The target is a response regulatory domain-containing protein from the Parcubacteria group: MYKVLFVDDHKPFLEMYSLKFSQSGFETAVCQDSSKVLELARQTRPDIIFLDLVMGKHDGIEVLKQLKSTLETKWIPVVMFSNIDNAADRDLCIKNGASHYLVKIRFTPTELAEYARKVLTLM

The starting binder is a nanobody, numbered sequentially along its chain: QVQLVETGGGLVQPGGSLKLSCAASGSNVLILRMGWYRQAPGKQRELVATMTWRGKIESEDSVKGRFTISRDNAKNTVYLQMNSLKPEDTAVYYCNAIGLRGGITEYWGQGTQVTVSS

The predicted pose of the binder on its target:
Amino acid sequence: MYKVLFVDDHKPFLEMYSLKFSQSGFETAVCQDSSKVLELARQTRPDIIFLDLVMGKHDGIEVLKQLKSTLETKWIPVVMFSNIDNAADRDLCIKNGASHYLVKIRFTPTELAEYARKVLTLM
Amino acid sequence: QVQLVETGGGLVQPGGSLKLSCAASGSNVLILRMGWYRQAPGKQRELVATMTWRGKIESEDSVKGRFTISRDNAKNTVYLQMNSLKPEDTAVYYCNAIGLRGGITEYWGQGTQVTVSS
């Protein structure tokens, strides 16, 4: 069973995606607090992380940098999942080690679960 | 658009070695798997070795122990170190990649000739 970690400060989004992914056969973890993402990733050892770019006080890019500079977590693919749709933010995330950059309005929860299954089965 | 560029083919004597290299280029594409297939004249293209982003390897039995696949994820580059080469290894070697941008797409290089002959 693949394990997925969602990081987003919007609780209704976390609940919606967590429910759909659990119904789709994933084990899910969620994190609303950007300061706790690294420790949660160490504890849960997710197979993939979906990370929001804009989260309250902390930029998702800083969480991304932290995950990619830490030995226990740097190998976990981090996919940005953001409302922000511009090349500058995308290119910055990729430069800092994001595996992919996805725009939220282009996906339903079902489509993201299908994406995750494709990625994890081919990775 | 993803492009694959192979290098490293050539003519080598039996027992010799070659190292193939293939670099993938493209913006905002997740390269999930890269590897090598080969095709000898009159034969079907066959798997040689593939490696996923996480390092999971699949290889054909006839090359195990002689060929080593490796990957540099930062450069989106895959390598094939071919040792103890035999005339049976003579083929065009094609780089292959599975990438994700909007959907899953398979990409192929143009191929590089490997000839094992005295």

All structures and binding outcomes here are predictions, with no measured affinities behind them.

What does isoleucine in place of Thr52 do in the binder's CDR2? The starting design, our first incumbent, has no reliably modelled position on the target, so the threonine has no known partner. The mutation is predicted to be harmful. The variant cannot be placed either, leaving no contacts to explain why trading a hydroxyl for more hydrocarbon costs something.

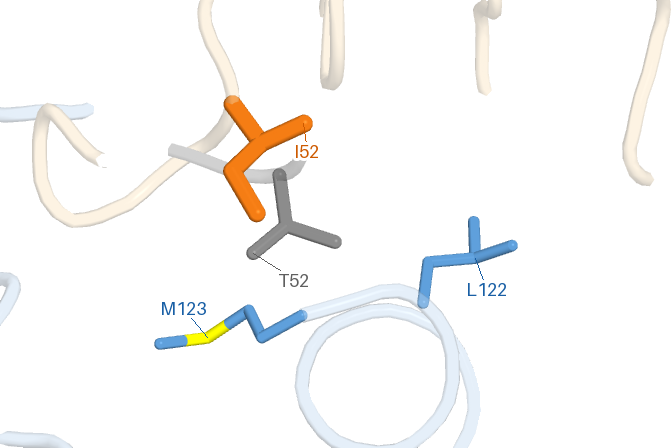
Isoleucine in place of binder Thr52 near target Leu122 and Met123, with the old side chain gray, the new one orange and target residues blue. The close-ups each come from a single predicted structure, whose polar contacts are dashed; the text follows the consensus of the predictions, so the two can differ.

How does the binder respond to tyrosine in place of Ile104, a CDR3 residue whose contacts are also unknown? Computed binding stays about level. The aromatic ring brings no dependable pose, and the incumbent keeps its isoleucine.

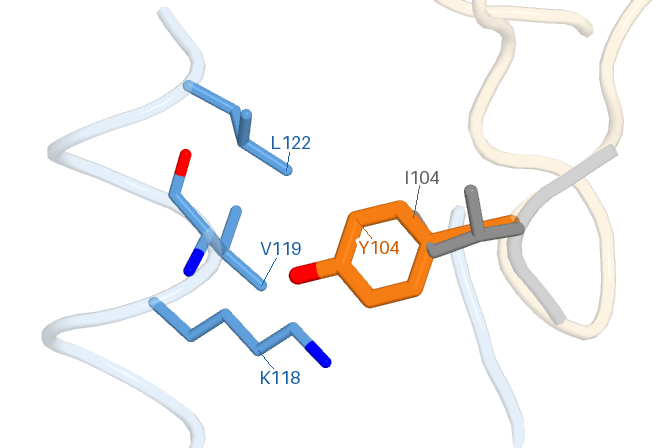
Tyrosine in place of binder Ile104, superimposed near target Lys118, Val119 and Leu122.

What about glycine in place of Leu30, in CDR1, where no contact can yet be assigned? This is a predicted loss. Glycine removes a hydrophobic side chain and loosens the backbone. Either could matter, but the variant's placement is too uncertain to tell.

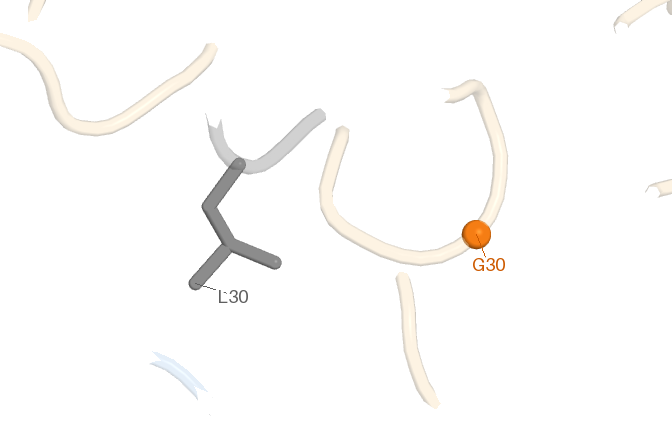
Glycine in place of binder Leu30, superimposed, with no target residue close enough to draw.

What follows from phenylalanine in place of Arg54, a CDR2 residue with no established partner so far? Computed binding goes down. The variant's contacts remain unresolved, though one possibility is that a neutral ring cannot replace arginine's charge and hydrogen bonds.

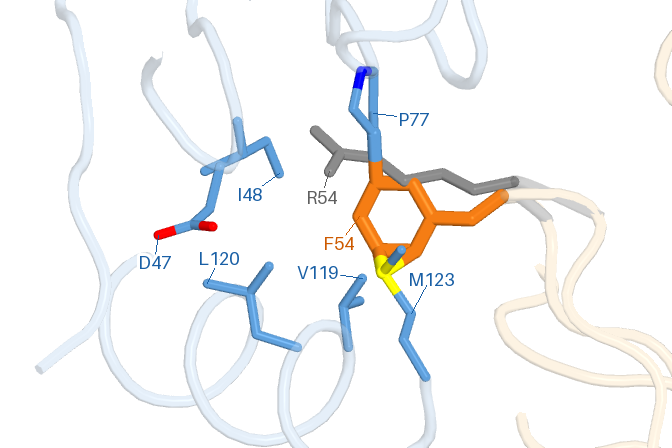
Phenylalanine in place of binder Arg54, superimposed near target residues including Asp47, Pro77 and Met123.

And asparagine in place of that same Arg54? It too is predicted to be harmful, again without a trustworthy pose. Since a polar amide and an aromatic ring both fall short, the position may need arginine's positive charge or its reach.

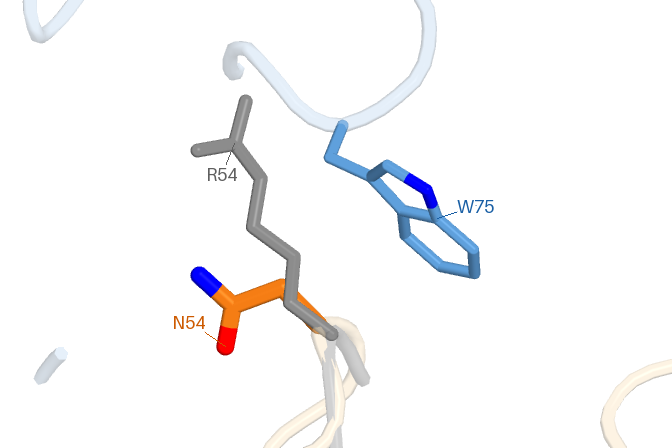
Asparagine in place of binder Arg54, superimposed near target Trp75.

What happens with serine in place of Asn28 in CDR1, together with valine in place of Leu100 in CDR3? Neither original residue has contacts we can rely on. The pair is predicted to be harmless, but offers no gain and is not kept. Both mutations shorten a side chain while preserving its character, and the binder's position stays unsettled.

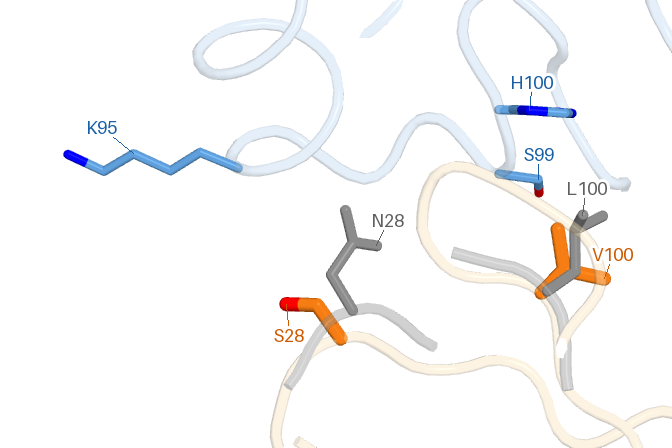
Serine in place of binder Asn28 and valine in place of Leu100, superimposed near target Lys95, Ser99 and His100.

Does asparagine in place of Arg101 make a difference? What this CDR3 arginine touches is likewise undetermined. Computed binding hardly moves, and no clear pose emerges. The arginine's charge appears to add little in this design, which remains the incumbent.

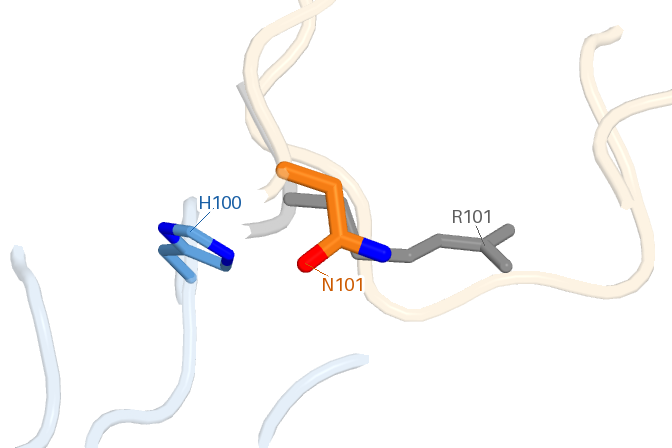
Asparagine in place of binder Arg101, near target His100.

What comes of lysine in place of the same Arg101? The result is a large predicted gain, and this variant becomes the incumbent. The binder now has a well-defined pose, with Lys101 lying against Ile94 on a target helix. Lysine's hydrocarbon stem plausibly suits that nonpolar neighbour. Arginine has a similar stem, however, so this contact alone does not explain so big a difference.

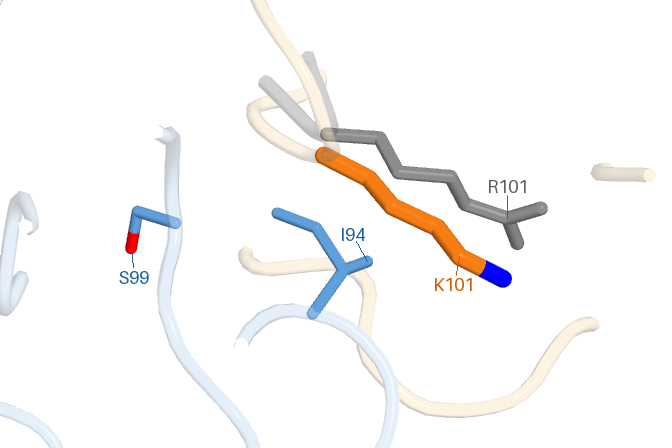
Lysine in place of binder Arg101, superimposed near target Ile94 and Ser99.

How does the new incumbent take arginine in place of Asn28 along with aspartate in place of Leu100? Binder Asn28 hydrogen-bonds to the backbone of target Lys95, while Leu100 rests against target Ser99. Computed binding goes down sharply, and the pose is no longer dependable. Arginine may be unable to reproduce the short amide's hydrogen bond, and aspartate puts a charge where a nonpolar side chain met the target. The two effects cannot be separated.

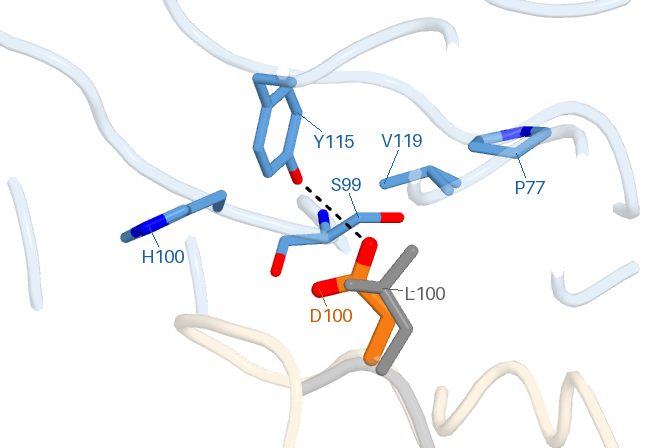
Aspartate in place of binder Leu100, near target Pro77, Ser99, His100, Tyr115 and Val119.

What is the effect of asparagine in place of Arg33 combined with glycine in place of Thr52? Arg33, in CDR1, only grazes target Leu122. Thr52 sits against Met123, the last residue of the target chain, and hydrogen-bonds to its backbone. Together the mutations bring a large predicted loss and leave the binder's position uncertain. Removing threonine's side chain is the likelier cause, given its closer involvement, but the Arg33 mutation may contribute.

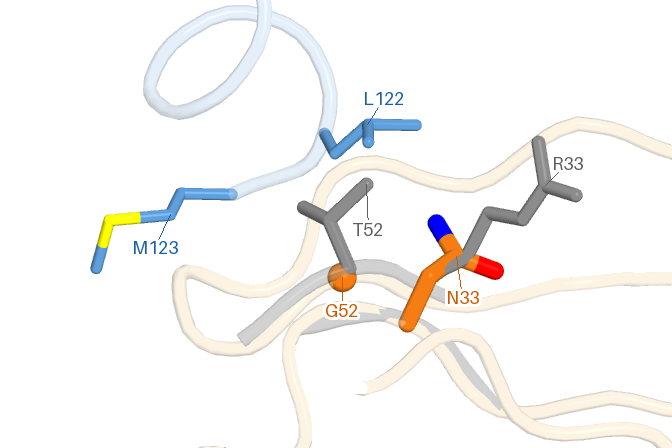
Asparagine in place of binder Arg33 and glycine in place of Thr52, superimposed near target Leu122 and Met123.

What does valine in place of Arg54 do? In the incumbent, this arginine forms a salt bridge with target Asp47, lies against both Asp47 and Met123, and shares a backbone-to-backbone hydrogen bond with Met123. The mutation is predicted to be very harmful, and the defined pose disappears. Valine is short and neutral, so it cannot pair with the aspartate. Phenylalanine and asparagine also lack the charge, which suggests a common reason for all three losses.

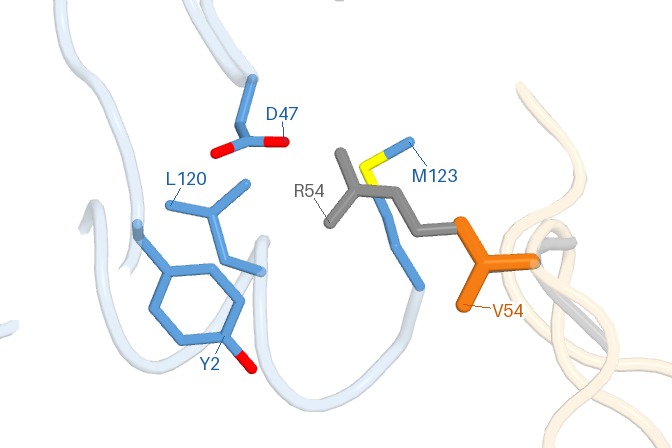
Valine in place of binder Arg54, superimposed near target Tyr2, Asp47, Leu120 and Met123.

How does CDR3 fare with phenylalanine in place of Leu100 and alanine in place of Gly102? The leucine touches only target Ser99, while the glycine's backbone hydrogen-bonds to the backbone of Ser99 and to target His100. Computed binding goes up, and both mutations join Lys101 in the incumbent.

Phe100 reaches target Pro77, Val79, Ser99, His100, Tyr115 and Val119, a largely nonpolar site where loops, strands and a helix meet. Ala102 keeps the backbone bond to Ser99 but not the bond to His100. The ring probably fills this site better than leucine does, although neither mutation is tested alone.

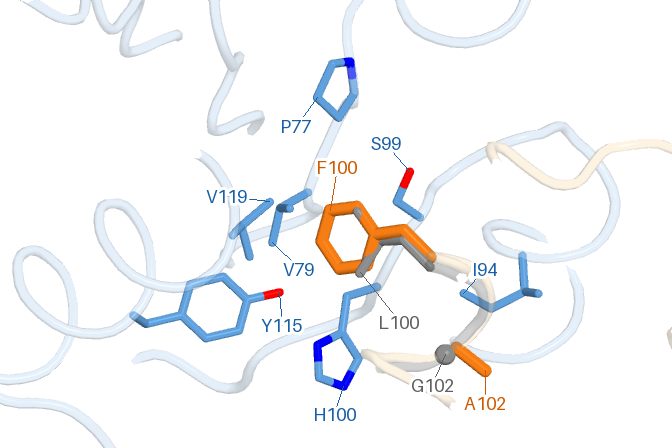
Phenylalanine in place of binder Leu100 and alanine in place of Gly102, near target Pro77, Val79, Ile94, Ser99, His100, Tyr115 and Val119.

What about tryptophan in place of Phe100 with asparagine in place of Gly103? Phe100 occupies the site just described, and Gly103 makes its own backbone-to-backbone hydrogen bond with target Ser99. The predicted loss is large, and the variant has no reliable pose. Tryptophan may be too bulky for the site, or a side chain at position 103 may disturb the loop. This pairing cannot tell us which.

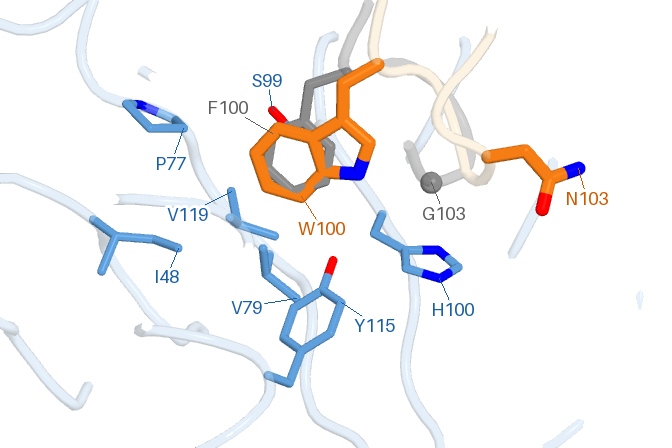
Tryptophan in place of binder Phe100 and asparagine in place of Gly103, near target residues including Pro77, Val79, Ser99, His100 and Tyr115.

What happens with just glutamine in place of Gly103, whose backbone bonds to target Ser99? Computed binding drops steeply, and the binder can no longer be placed with confidence. Glycine fits tight spaces and adopts backbone angles that other residues resist, and either property could support this hydrogen bond. The same reasoning could account for the preceding loss, so tryptophan's own effect at position 100 stays unknown.

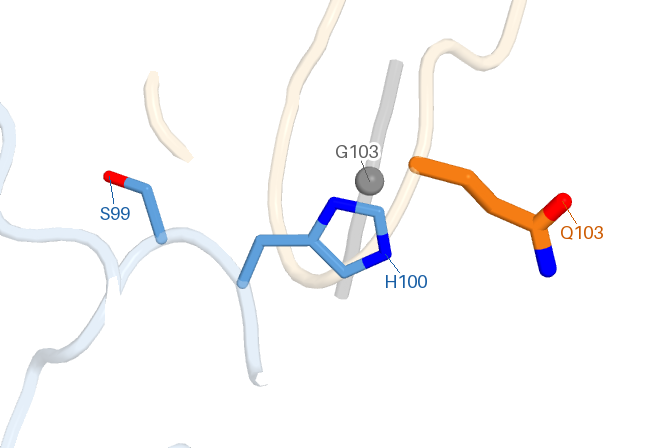
Glutamine in place of binder Gly103, superimposed near target Ser99 and His100.

What does tyrosine in place of Lys101 do, where the lysine lies against target Ile94? It is predicted to be helpful, and the variant takes over as incumbent. Tyr101 has the same partner, and its broad ring may cover the isoleucine better than a flexible chain does. With arginine and asparagine both trailing lysine, the fit against Ile94 seems to matter more than charge.

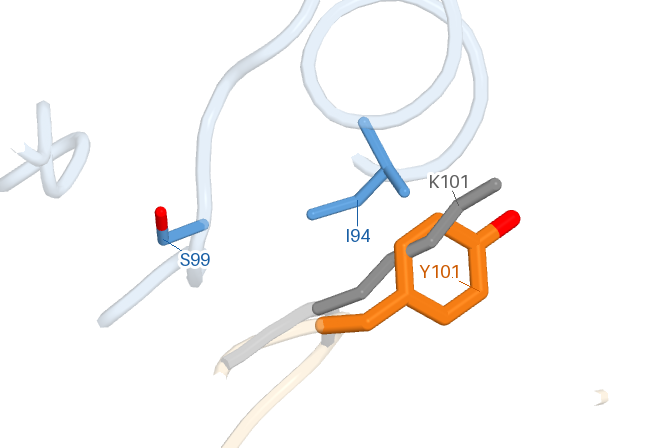
Tyrosine in place of binder Lys101, near target Ile94 and Ser99.

The best design overall carries phenylalanine in place of Leu100, tyrosine in place of Arg101 and alanine in place of Gly102. Its predicted binding is far better than the start's, and its interface is confidently modelled: QVQLVETGGGLVQPGGSLKLSCAASGSNVLILRMGWYRQAPGKQRELVATMTWRGKIESEDSVKGRFTISRDNAKNTVYLQMNSLKPEDTAVYYCNAIGFYAGITEYWGQGTQVTVSS

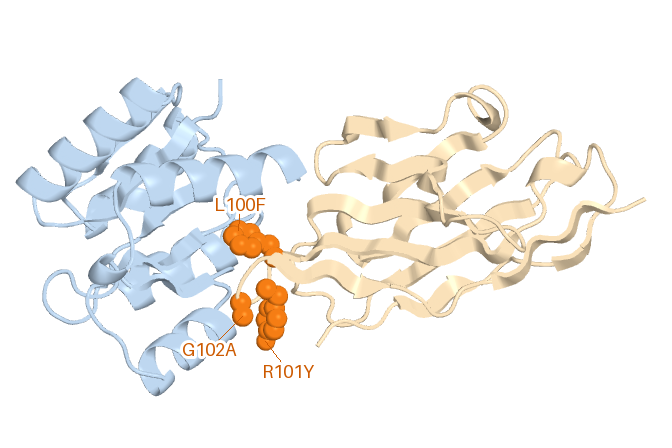
The whole final complex, with the target pale blue, the binder pale orange and the side chains that differ from the start shown as orange spheres.

For this target, the predictions favor a CDR3 that combines nonpolar packing with backbone hydrogen bonds. Binder position 100 suits phenylalanine, in the site around target Pro77, Val79, Tyr115 and Val119. Position 101 does best with tyrosine against target Ile94, which Ala102 also touches in the final design. Small residues at 102 and 103 bond through their backbones to target Ser99, and Ile104 lies along the helix bearing target Lys118, Val119 and Leu122.

CDR2 holds the end of the target chain. The predictions favor threonine at 52, hydrogen-bonded to the backbone of target Met123, and arginine at 54, paired with target Asp47. Binder Trp53 adds packing against target Trp75 and Met123, and in CDR1, Leu30 meets target Pro77 while Leu32 meets Leu122 and Met123. Trp53 and Leu32 are never varied, so their importance rests on modelled contacts alone.

The changes to avoid, by these predictions, are neutral replacements for binder Arg54, loss of the Thr52 hydroxyl, removal of the Leu30 side chain and larger residues at Gly103. A negative charge at position 100 is also suspect, though it is tested only alongside another mutation.